# Substitutions in a minibinder against ribose-5-phosphate isomerase

The target was ribose-5-phosphate isomerase from the Patescibacteria group.

Target sequence: MTIHIGADHAGYEMKEFLKKELEILDYEVIDYGAKELNTDDDYPDFVIPCVRAIAEDLEQNEGQEVSKNLGIIIGASGQAESMCANKIKGIRAGVYYGGENTQTDIKGNNLDMVSSLRKHNNANILSLGARFMTNEQAIEAVKIFIETEFSGDERHIRRINKLESES

Starting binder sequence: QPLSEWTIAELEARLEYLAELRARLVAAAGGDGYEEAYADDDDDEDEDDEQYADDPKIRVARREMRVLYRRLRRLQ

Here is the predicted structure of the unmutated complex.
Amino acid sequence: MTIHIGADHAGYEMKEFLKKELEILDYEVIDYGAKELNTDDDYPDFVIPCVRAIAEDLEQNEGQEVSKNLGIIIGASGQAESMCANKIKGIRAGVYYGGENTQTDIKGNNLDMVSSLRKHNNANILSLGARFMTNEQAIEAVKIFIETEFSGDERHIRRINKLESES
Amino acid sequence: QPLSEWTIAELEARLEYLAELRARLVAAAGGDGYEEAYADDDDDEDEDDEQYADDPKIRVARREMRVLYRRLRRLQ
């Protein structure tokens, strides 16, 4: 499994943190930039190459259930990055800000929303909002995203196929 | 802090924490966590680890423990 990561200046420091933490955990990481902090950069320059690498891998393995490659994109809110990613055929990006949920975690950090992106929606891109979460919250979300598999449930497959047929 | 800078004591402390965390996560997935309740489970025909294989929190803990254990073995 290879993790593809990209961010503009707003997500640069979080990207560098995540890359180091994931490499410590023996994940293979490919960094699409930004490679330096540049407050004048534009997020499509990093998001598009990152998610296209995943889209091309999916196209080569058409009909394969398990994606070998996942992507992490980071911006201020992650909203624009997610919209950008979702314009690429075969990409399903979800946004995560961290969250407060007292149902299963007294800290209010409900990672079930992250696992649902993978488990139910077969998301292949997680978009993070660096302005709304700590580095520690980000690595915990990324670990859950990576380690959650798509359920393969027929209901979810049917819905995803309808989504993909419209693009 | 890179793992290369961790002492043996720090690695062992983290491994102990993760083992306890994994045990709590396994208990939560199995209900109230009473071990004797599991003894009556017909899933004895299934691998015990597979009944928790889909829990991403457990998978995350297992991966980190594997990495730390490998590092610890290299130091000893």

Every structure and outcome described here was predicted by computation, and none was measured.

## Trial 1: R59→Y/V60→F

Variant R59→Y/V60→F was predicted to be a poorer binder than the starting design. Both substitutions put aromatic rings on the binder's helix 4, one replacing a positive charge and the other a small hydrophobic side chain. Neither design could be placed reliably on the target, so contacts could not explain the loss. The starting design remained the current lead.

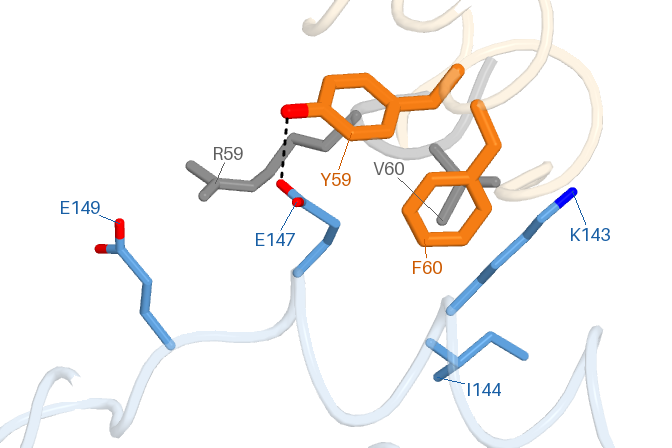
Binder substitutions R59→Y and V60→F, with old side chains in gray, new ones in orange, and target K143, I144, E147 and E149 in blue. Only one of the repeated predictions is pictured each time, with dashes for its possible hydrogen bonds; the description keeps to bonds found in a majority of the models.

## Trial 2: R59→E/V67→E

Compared with the current lead, the binder carrying R59→E/V67→E showed a loss of predicted affinity. The pair made helix 4 more acidic, reversing one charge and adding another in place of a hydrophobic side chain. With the binding position still uncertain, neither glutamate could be tied to a particular interaction.

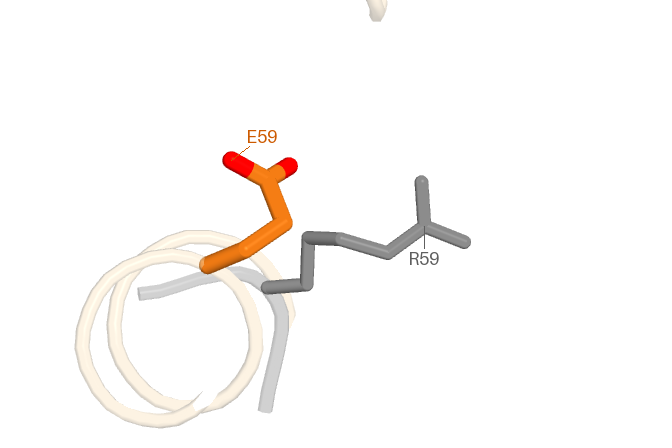
Binder substitution R59→E, with the old binder overlaid on the new pose and no target residue near enough to draw.

## Trial 3: K57→N/R63→I

With K57→N/R63→I, modelled binding got worse. Two long, positively charged side chains on helix 4 gave way to a neutral amide and a branched hydrocarbon. Losing positive charge may have mattered, but there was no dependable complex in which to check that idea.

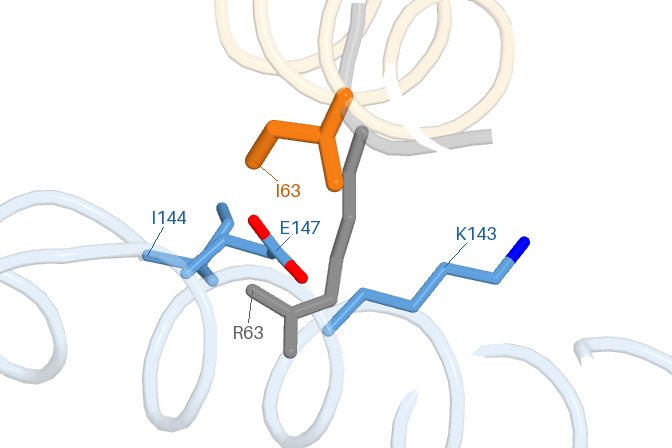
Binder substitution R63→I near target K143, I144 and E147, with the old binder overlaid on the new pose.

## Trial 4: V67→M/R70→K

Variant V67→M/R70→K behaved as a weaker binder in the prediction. These helix 4 substitutions were chemically mild, since position 67 stayed hydrophobic and position 70 stayed positive. Shape and hydrogen-bonding capacity did change, but how the binder met the target remained unresolved, as did the cause of the decline.

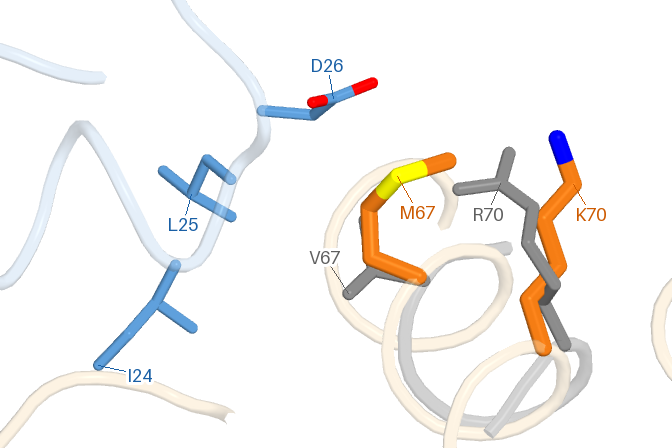
Binder substitutions V67→M and R70→K with target I24, L25 and D26.

## Trial 5: L3→F/P56→L

Relative to the current lead, L3→F/P56→L lowered the computed affinity. It added an aromatic ring to the binder's N-terminal loop and removed a proline, which restricts backbone motion, from helix 4. The larger hydrophobic side chains did not produce a well-defined binding position.

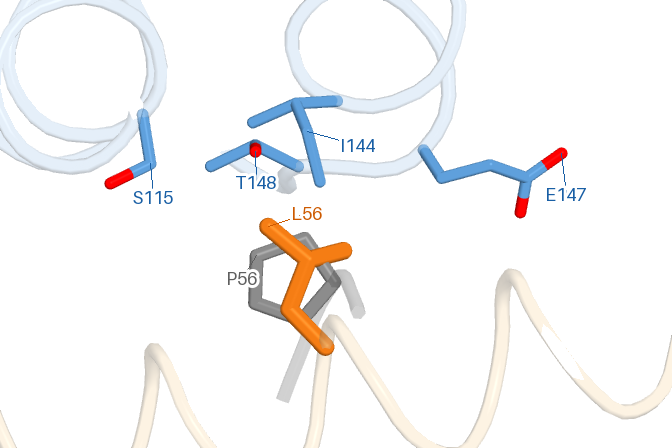
Binder substitution P56→L with target S115, I144, E147 and T148.

## Trial 6: V60→S/Y69→R

When it came to V60→S/Y69→R, predicted binding weakened. Helix 4 traded a hydrophobic side chain for a small polar one, and an aromatic ring for a positive charge. There were again no trustworthy contacts to interpret, and the starting design stayed the current lead.

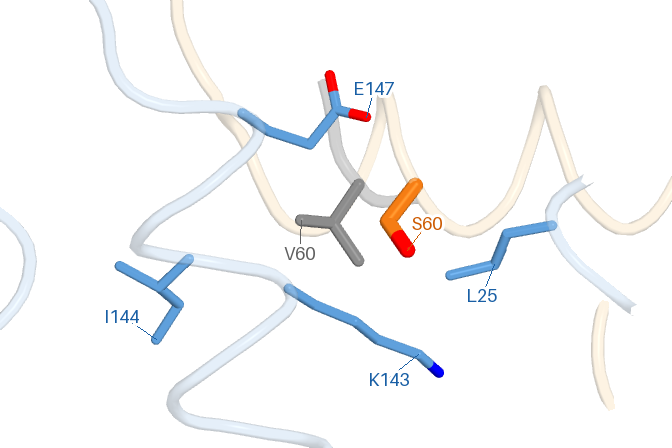
Binder substitution V60→S with target L25, K143, I144 and E147.

## Trial 7: P2→L/R71→L

Variant P2→L/R71→L was predicted to be an improved binder and became the current lead. For the first time, the binder took up a well-defined position. Its new L2, in the N-terminal loop, rested against target F17, K20 and E21, while L71 on helix 4 made no lasting contact.

Leucine plausibly suited this patch because it can cover both a phenylalanine ring and the hydrocarbon stems of lysine and glutamate. The substitutions arrived together, however, so an indirect contribution from L71 could not be excluded.

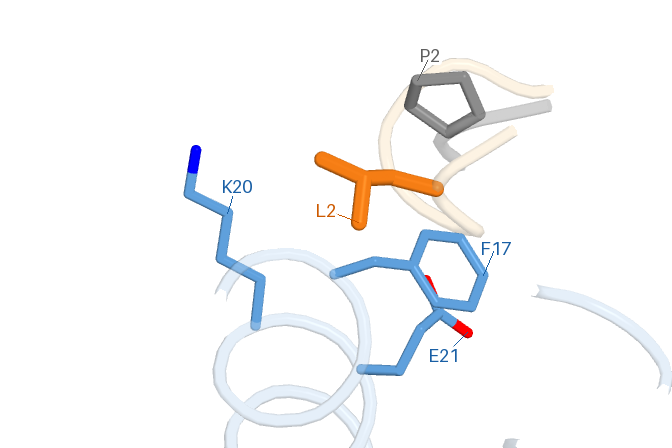
Binder substitution P2→L beside target F17, K20 and E21, with the old binder overlaid on the new pose.

## Trial 8: L3→R/R63→W

Against the current lead, the binder carrying L3→R/R63→W lost predicted affinity. Binder L3 had touched target I24 and made a backbone hydrogen bond to target E21. Binder R63 had formed a salt bridge with target E147, hydrogen-bonded to the backbone of target L25, and both hydrogen-bonded to and leaned against target Y27.

The variant had no reliable placement. Tryptophan lacks arginine's charge and has fewer hydrogen-bond donors, which suggested one cause, although the new charge at position 3 could also have hurt.

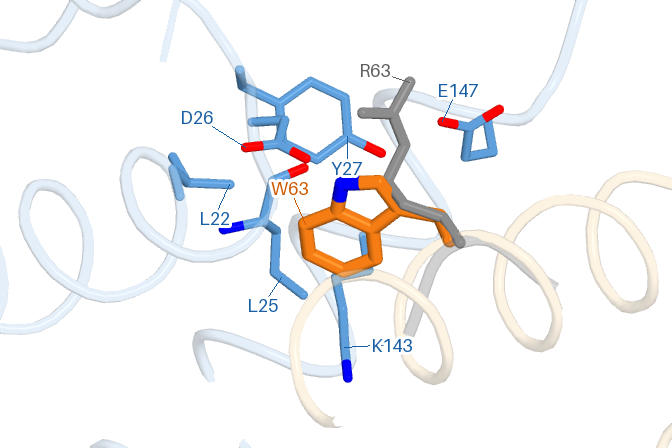
Binder substitution R63→W among target L25, D26, Y27 and E147, with the variant overlaid on the earlier design's pose.

## Trial 9: L2→Y/R63→I

With L2→Y/R63→I, computed binding got worse, and the binder's position became uncertain. Tyrosine may have fitted poorly where leucine had met target F17, K20 and E21. Isoleucine, short and nonpolar, could not reproduce the polar bonds from binder R63 to target L25, Y27 and E147. Either substitution could have been responsible.

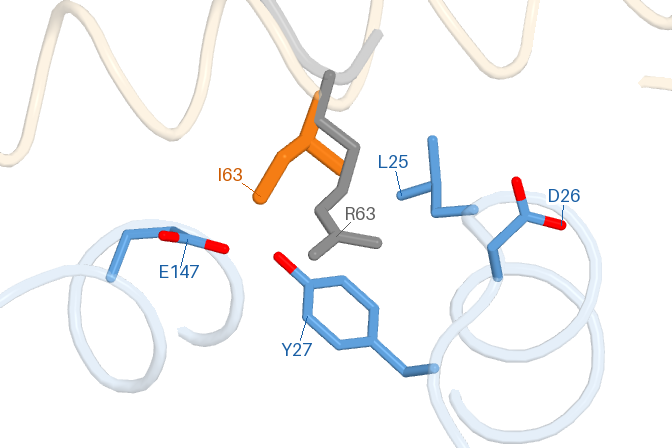
Binder substitution R63→I near target L25, D26, Y27 and E147, with the variant overlaid on the earlier design's pose.

## Trial 10: Q1→M/K57→H

Variant Q1→M/K57→H behaved as a better binder in the prediction, and both substitutions were carried forward. Binder M1 kept the hydrogen bond that Q1 had made to target E136, a backbone interaction needing no particular side chain. On helix 4, H57 lay against target I144, as lysine had.

The only new contact was packing between binder L3 and target E21. The loop may have settled more snugly, but the contacts did not show which substitution helped.

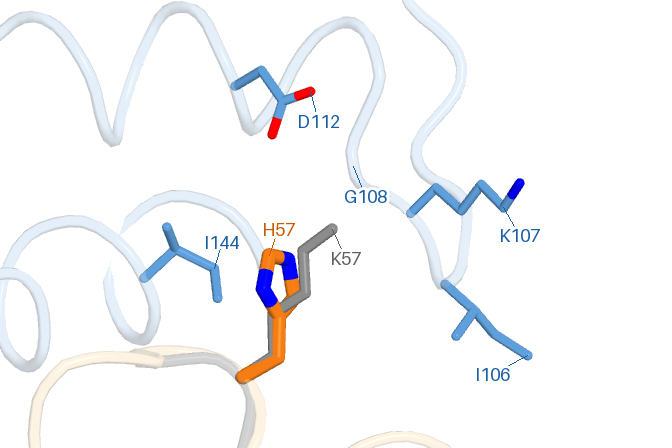
Binder substitution K57→H with target I106, K107, G108, D112 and I144.

## Trial 11: Y17→N/R24→L

Compared with the current lead, Y17→N/R24→L brought a large loss of predicted affinity. Both positions lay on the binder's helix 1, where Y17 had made no persistent contact and R24 had only grazed target I106. Neither replacement engaged the target, and binder L3 lost its packing against target E21.

Such small contact changes did not explain so large a drop. An effect on the binder's own fold was possible but was not demonstrated.

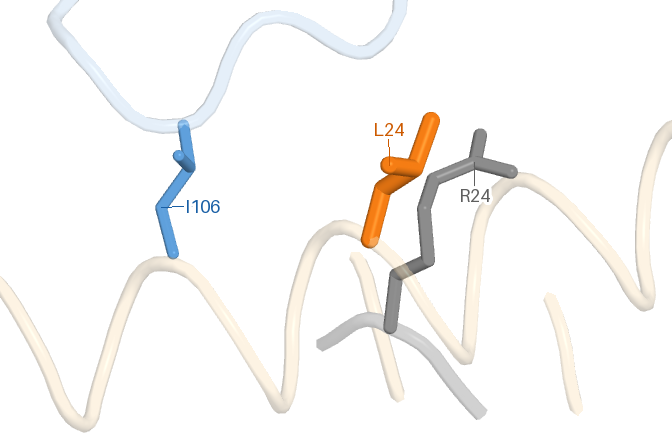
Binder substitution R24→L with target I106.

## Trial 12: H57→S/R63→L

For H57→S/R63→L, modelled binding got far worse, and the complex no longer had a dependable arrangement. Serine offered much less surface than the histidine that had met target I144. Leucine could supply neither arginine's salt bridge to target E147 nor its hydrogen bonds to target L25 and Y27. This added to the case for binder R63, though without isolating it.

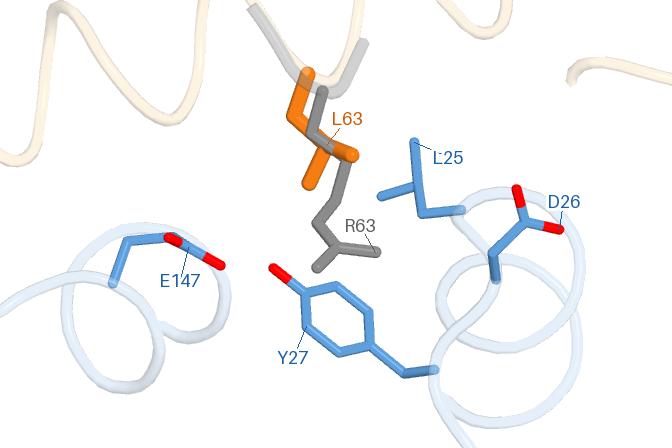
Binder substitution R63→L with target L25, D26, Y27 and E147.

## Trial 13: D42→E/L75→K

Variant D42→E/L75→K was predicted to bind more strongly and became the current lead. Neither binder position 42, in a loop, nor position 75, on helix 4, held a contact with the target before or after. Elsewhere, target I24 switched its packing partner from binder L3 to binder L2.

An extra positive charge might have suited a site rich in acidic residues, but the contacts gave no clear explanation for the gain.

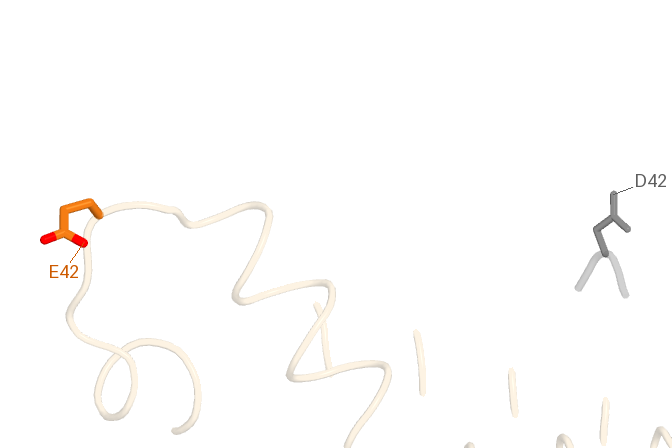
Binder substitution D42→E, with the old binder overlaid on the new pose and no target residue within drawing range.

## Trial 14: S4→I/V67→A

Relative to the current lead, the binder carrying S4→I/V67→A showed lower computed affinity. In its N-terminal loop, I4 packed against target I24, which serine had only brushed. On helix 4, A67 still touched target I24 and L25, as valine had. Target I24 also returned from binder L2 to L3, and binder R63 gained packing against target L25.

Added contacts therefore did not guarantee a better prediction. Alanine may have filled the hydrophobic patch less fully, or isoleucine may have shifted the loop unfavorably.

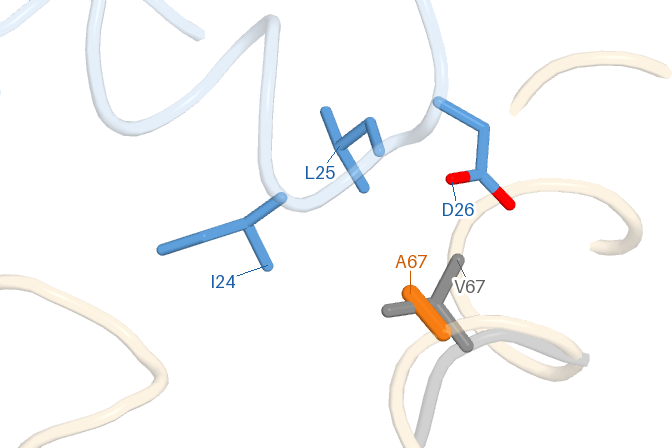
Binder substitution V67→A with target I24, L25 and D26.

## Trial 15: P56→I/E64→W

When it came to P56→I/E64→W, predicted binding fell sharply. On helix 4, P56 had nestled against target E147 and T148. Binder E64 had touched target L25 and formed a salt bridge with target K143, despite lying near the like charge of target E140.

The variant could not be placed with confidence. Any relief from charge repulsion was presumably outweighed by the lost salt bridge, the bulk of tryptophan or the loss of proline's compact ring.

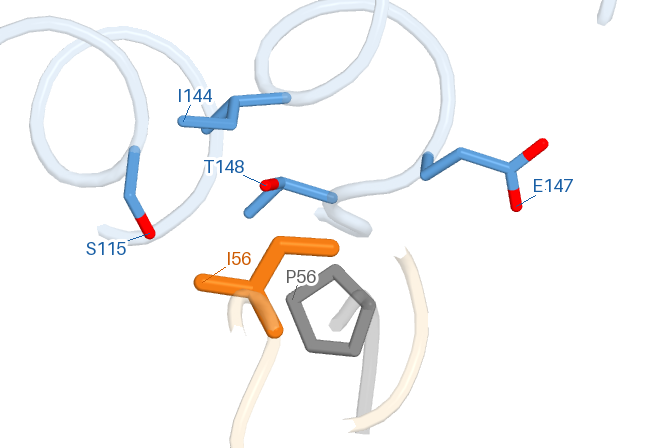
Binder substitution P56→I with target S115, I144, E147 and T148.

## Trial 16: R14→T/R59→E

Variant R14→T/R59→E was modelled as a severely compromised binder with no settled position. On helix 1, R14 had formed a salt bridge with target E140, although it also sat near positive target K143. On helix 4, R59 had lain along target E147 and E149, hydrogen-bonding to the backbone of the first and forming a salt bridge with the second.

The likely problem was electrostatic, since the pair removed two salt-bridge partners and put a negative charge at a position that had faced two glutamates.

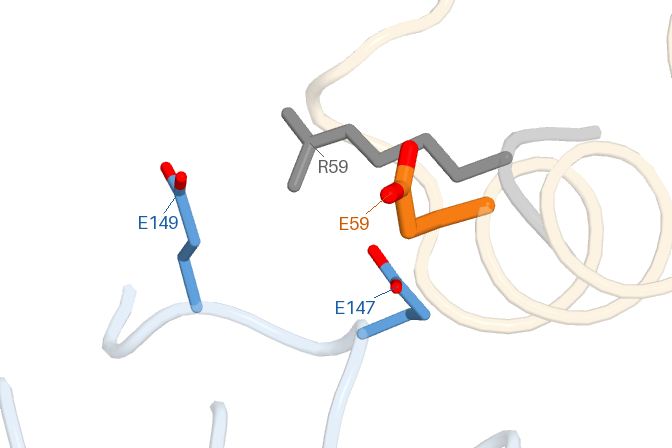
Binder substitution R59→E near target E147 and E149, with the variant overlaid on the earlier design's pose.

## Trial 17: Q51→K/H57→K

Compared with the current lead, Q51→K/H57→K showed essentially no change in predicted affinity and was not kept. Binder position 51, on helix 3, made no sustained contact with either side chain. The restored K57 only skimmed target I144, where histidine had packed. This suggested that histidine itself was not essential, and cautioned against crediting it alone for the gain in trial 10.

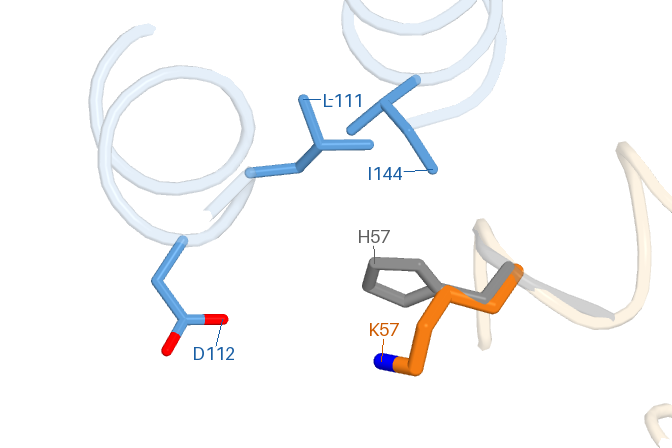
Binder substitution H57→K with target L111, D112 and I144.

## Trial 18: L3→V/D54→E

With L3→V/D54→E, computed binding stayed about where it was, and the current lead was retained. Binder V3 preserved leucine's backbone hydrogen bond and packing with target E21, and also reached target I24. Position 54, on helix 3, had no stable target contact in either form. The loop apparently tolerated a smaller hydrophobic residue at position 3.

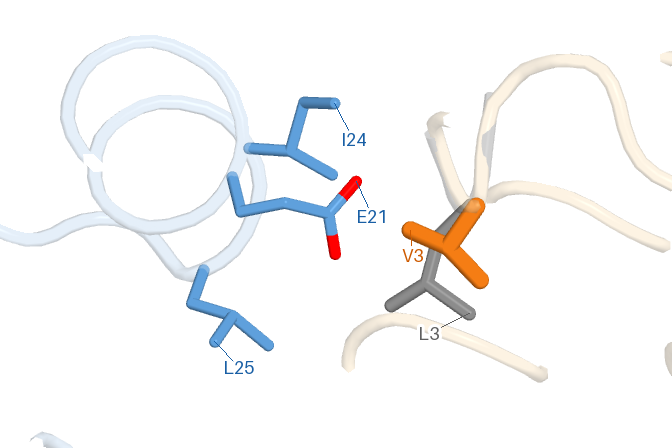
Binder substitution L3→V with target E21, I24 and L25.

## The best design

The best design was the one from trial 13. It carried Q1→M/P2→L/D42→E/K57→H/R71→L/L75→K, accumulated in trials 7, 10 and 13. It was predicted to bind far better than the starting design, with a confidently modelled interface.

Final binder sequence: MLLSEWTIAELEARLEYLAELRARLVAAAGGDGYEEAYADDEDDEDEDDEQYADDPHIRVARREMRVLYRLLRRKQ

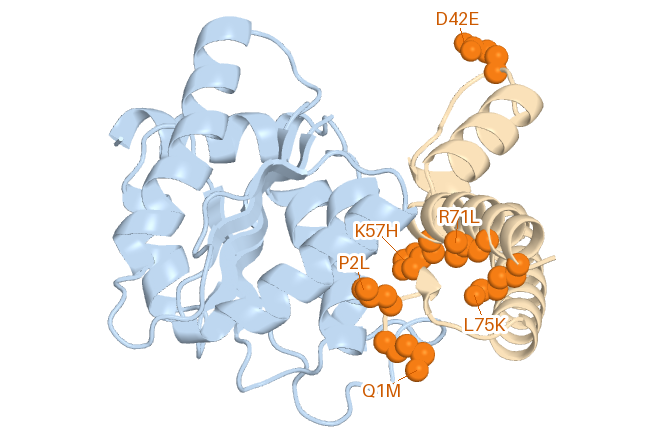
The whole final complex, with the target in pale blue, the binder in pale orange and the side chains that differ from the start as orange spheres.

## What this target wants from a binder

The predictions favored a binder that offered arginines to the target's acidic residues. Helix 4 carried most of the interface: binder R59 paired with target E149, R63 with target E147, and both R66 and R70 with target D26. Binder R14 added a bridge to target E140 from helix 1, while binder E64 complemented target K143. Arginine's reach and multiple donors probably mattered along with its charge, because R59, R63 and R70 also hydrogen-bonded to the target's backbone.

Between these charges, the predictions favored modestly sized nonpolar side chains: binder P56 against target E147 and T148, V60 against target K143, I144 and E147, and V67 against target I24 and L25. Binder position 57, beside target I144, appeared to accept histidine or lysine. In the N-terminal loop, the favored arrangement had L2 covering target F17, K20, E21 and I24, followed by a leucine or valine whose backbone bonded to target E21.

The predictions argued against replacing binder R63 with a hydrophobic residue, making position 59 acidic, or putting large aromatic rings at positions 2, 3, 59, 60 or 64. They also suggested care with residues that made little or no target contact, such as binder Y17 and R24. Because every trial changed two residues, each preference for a single position remained an inference.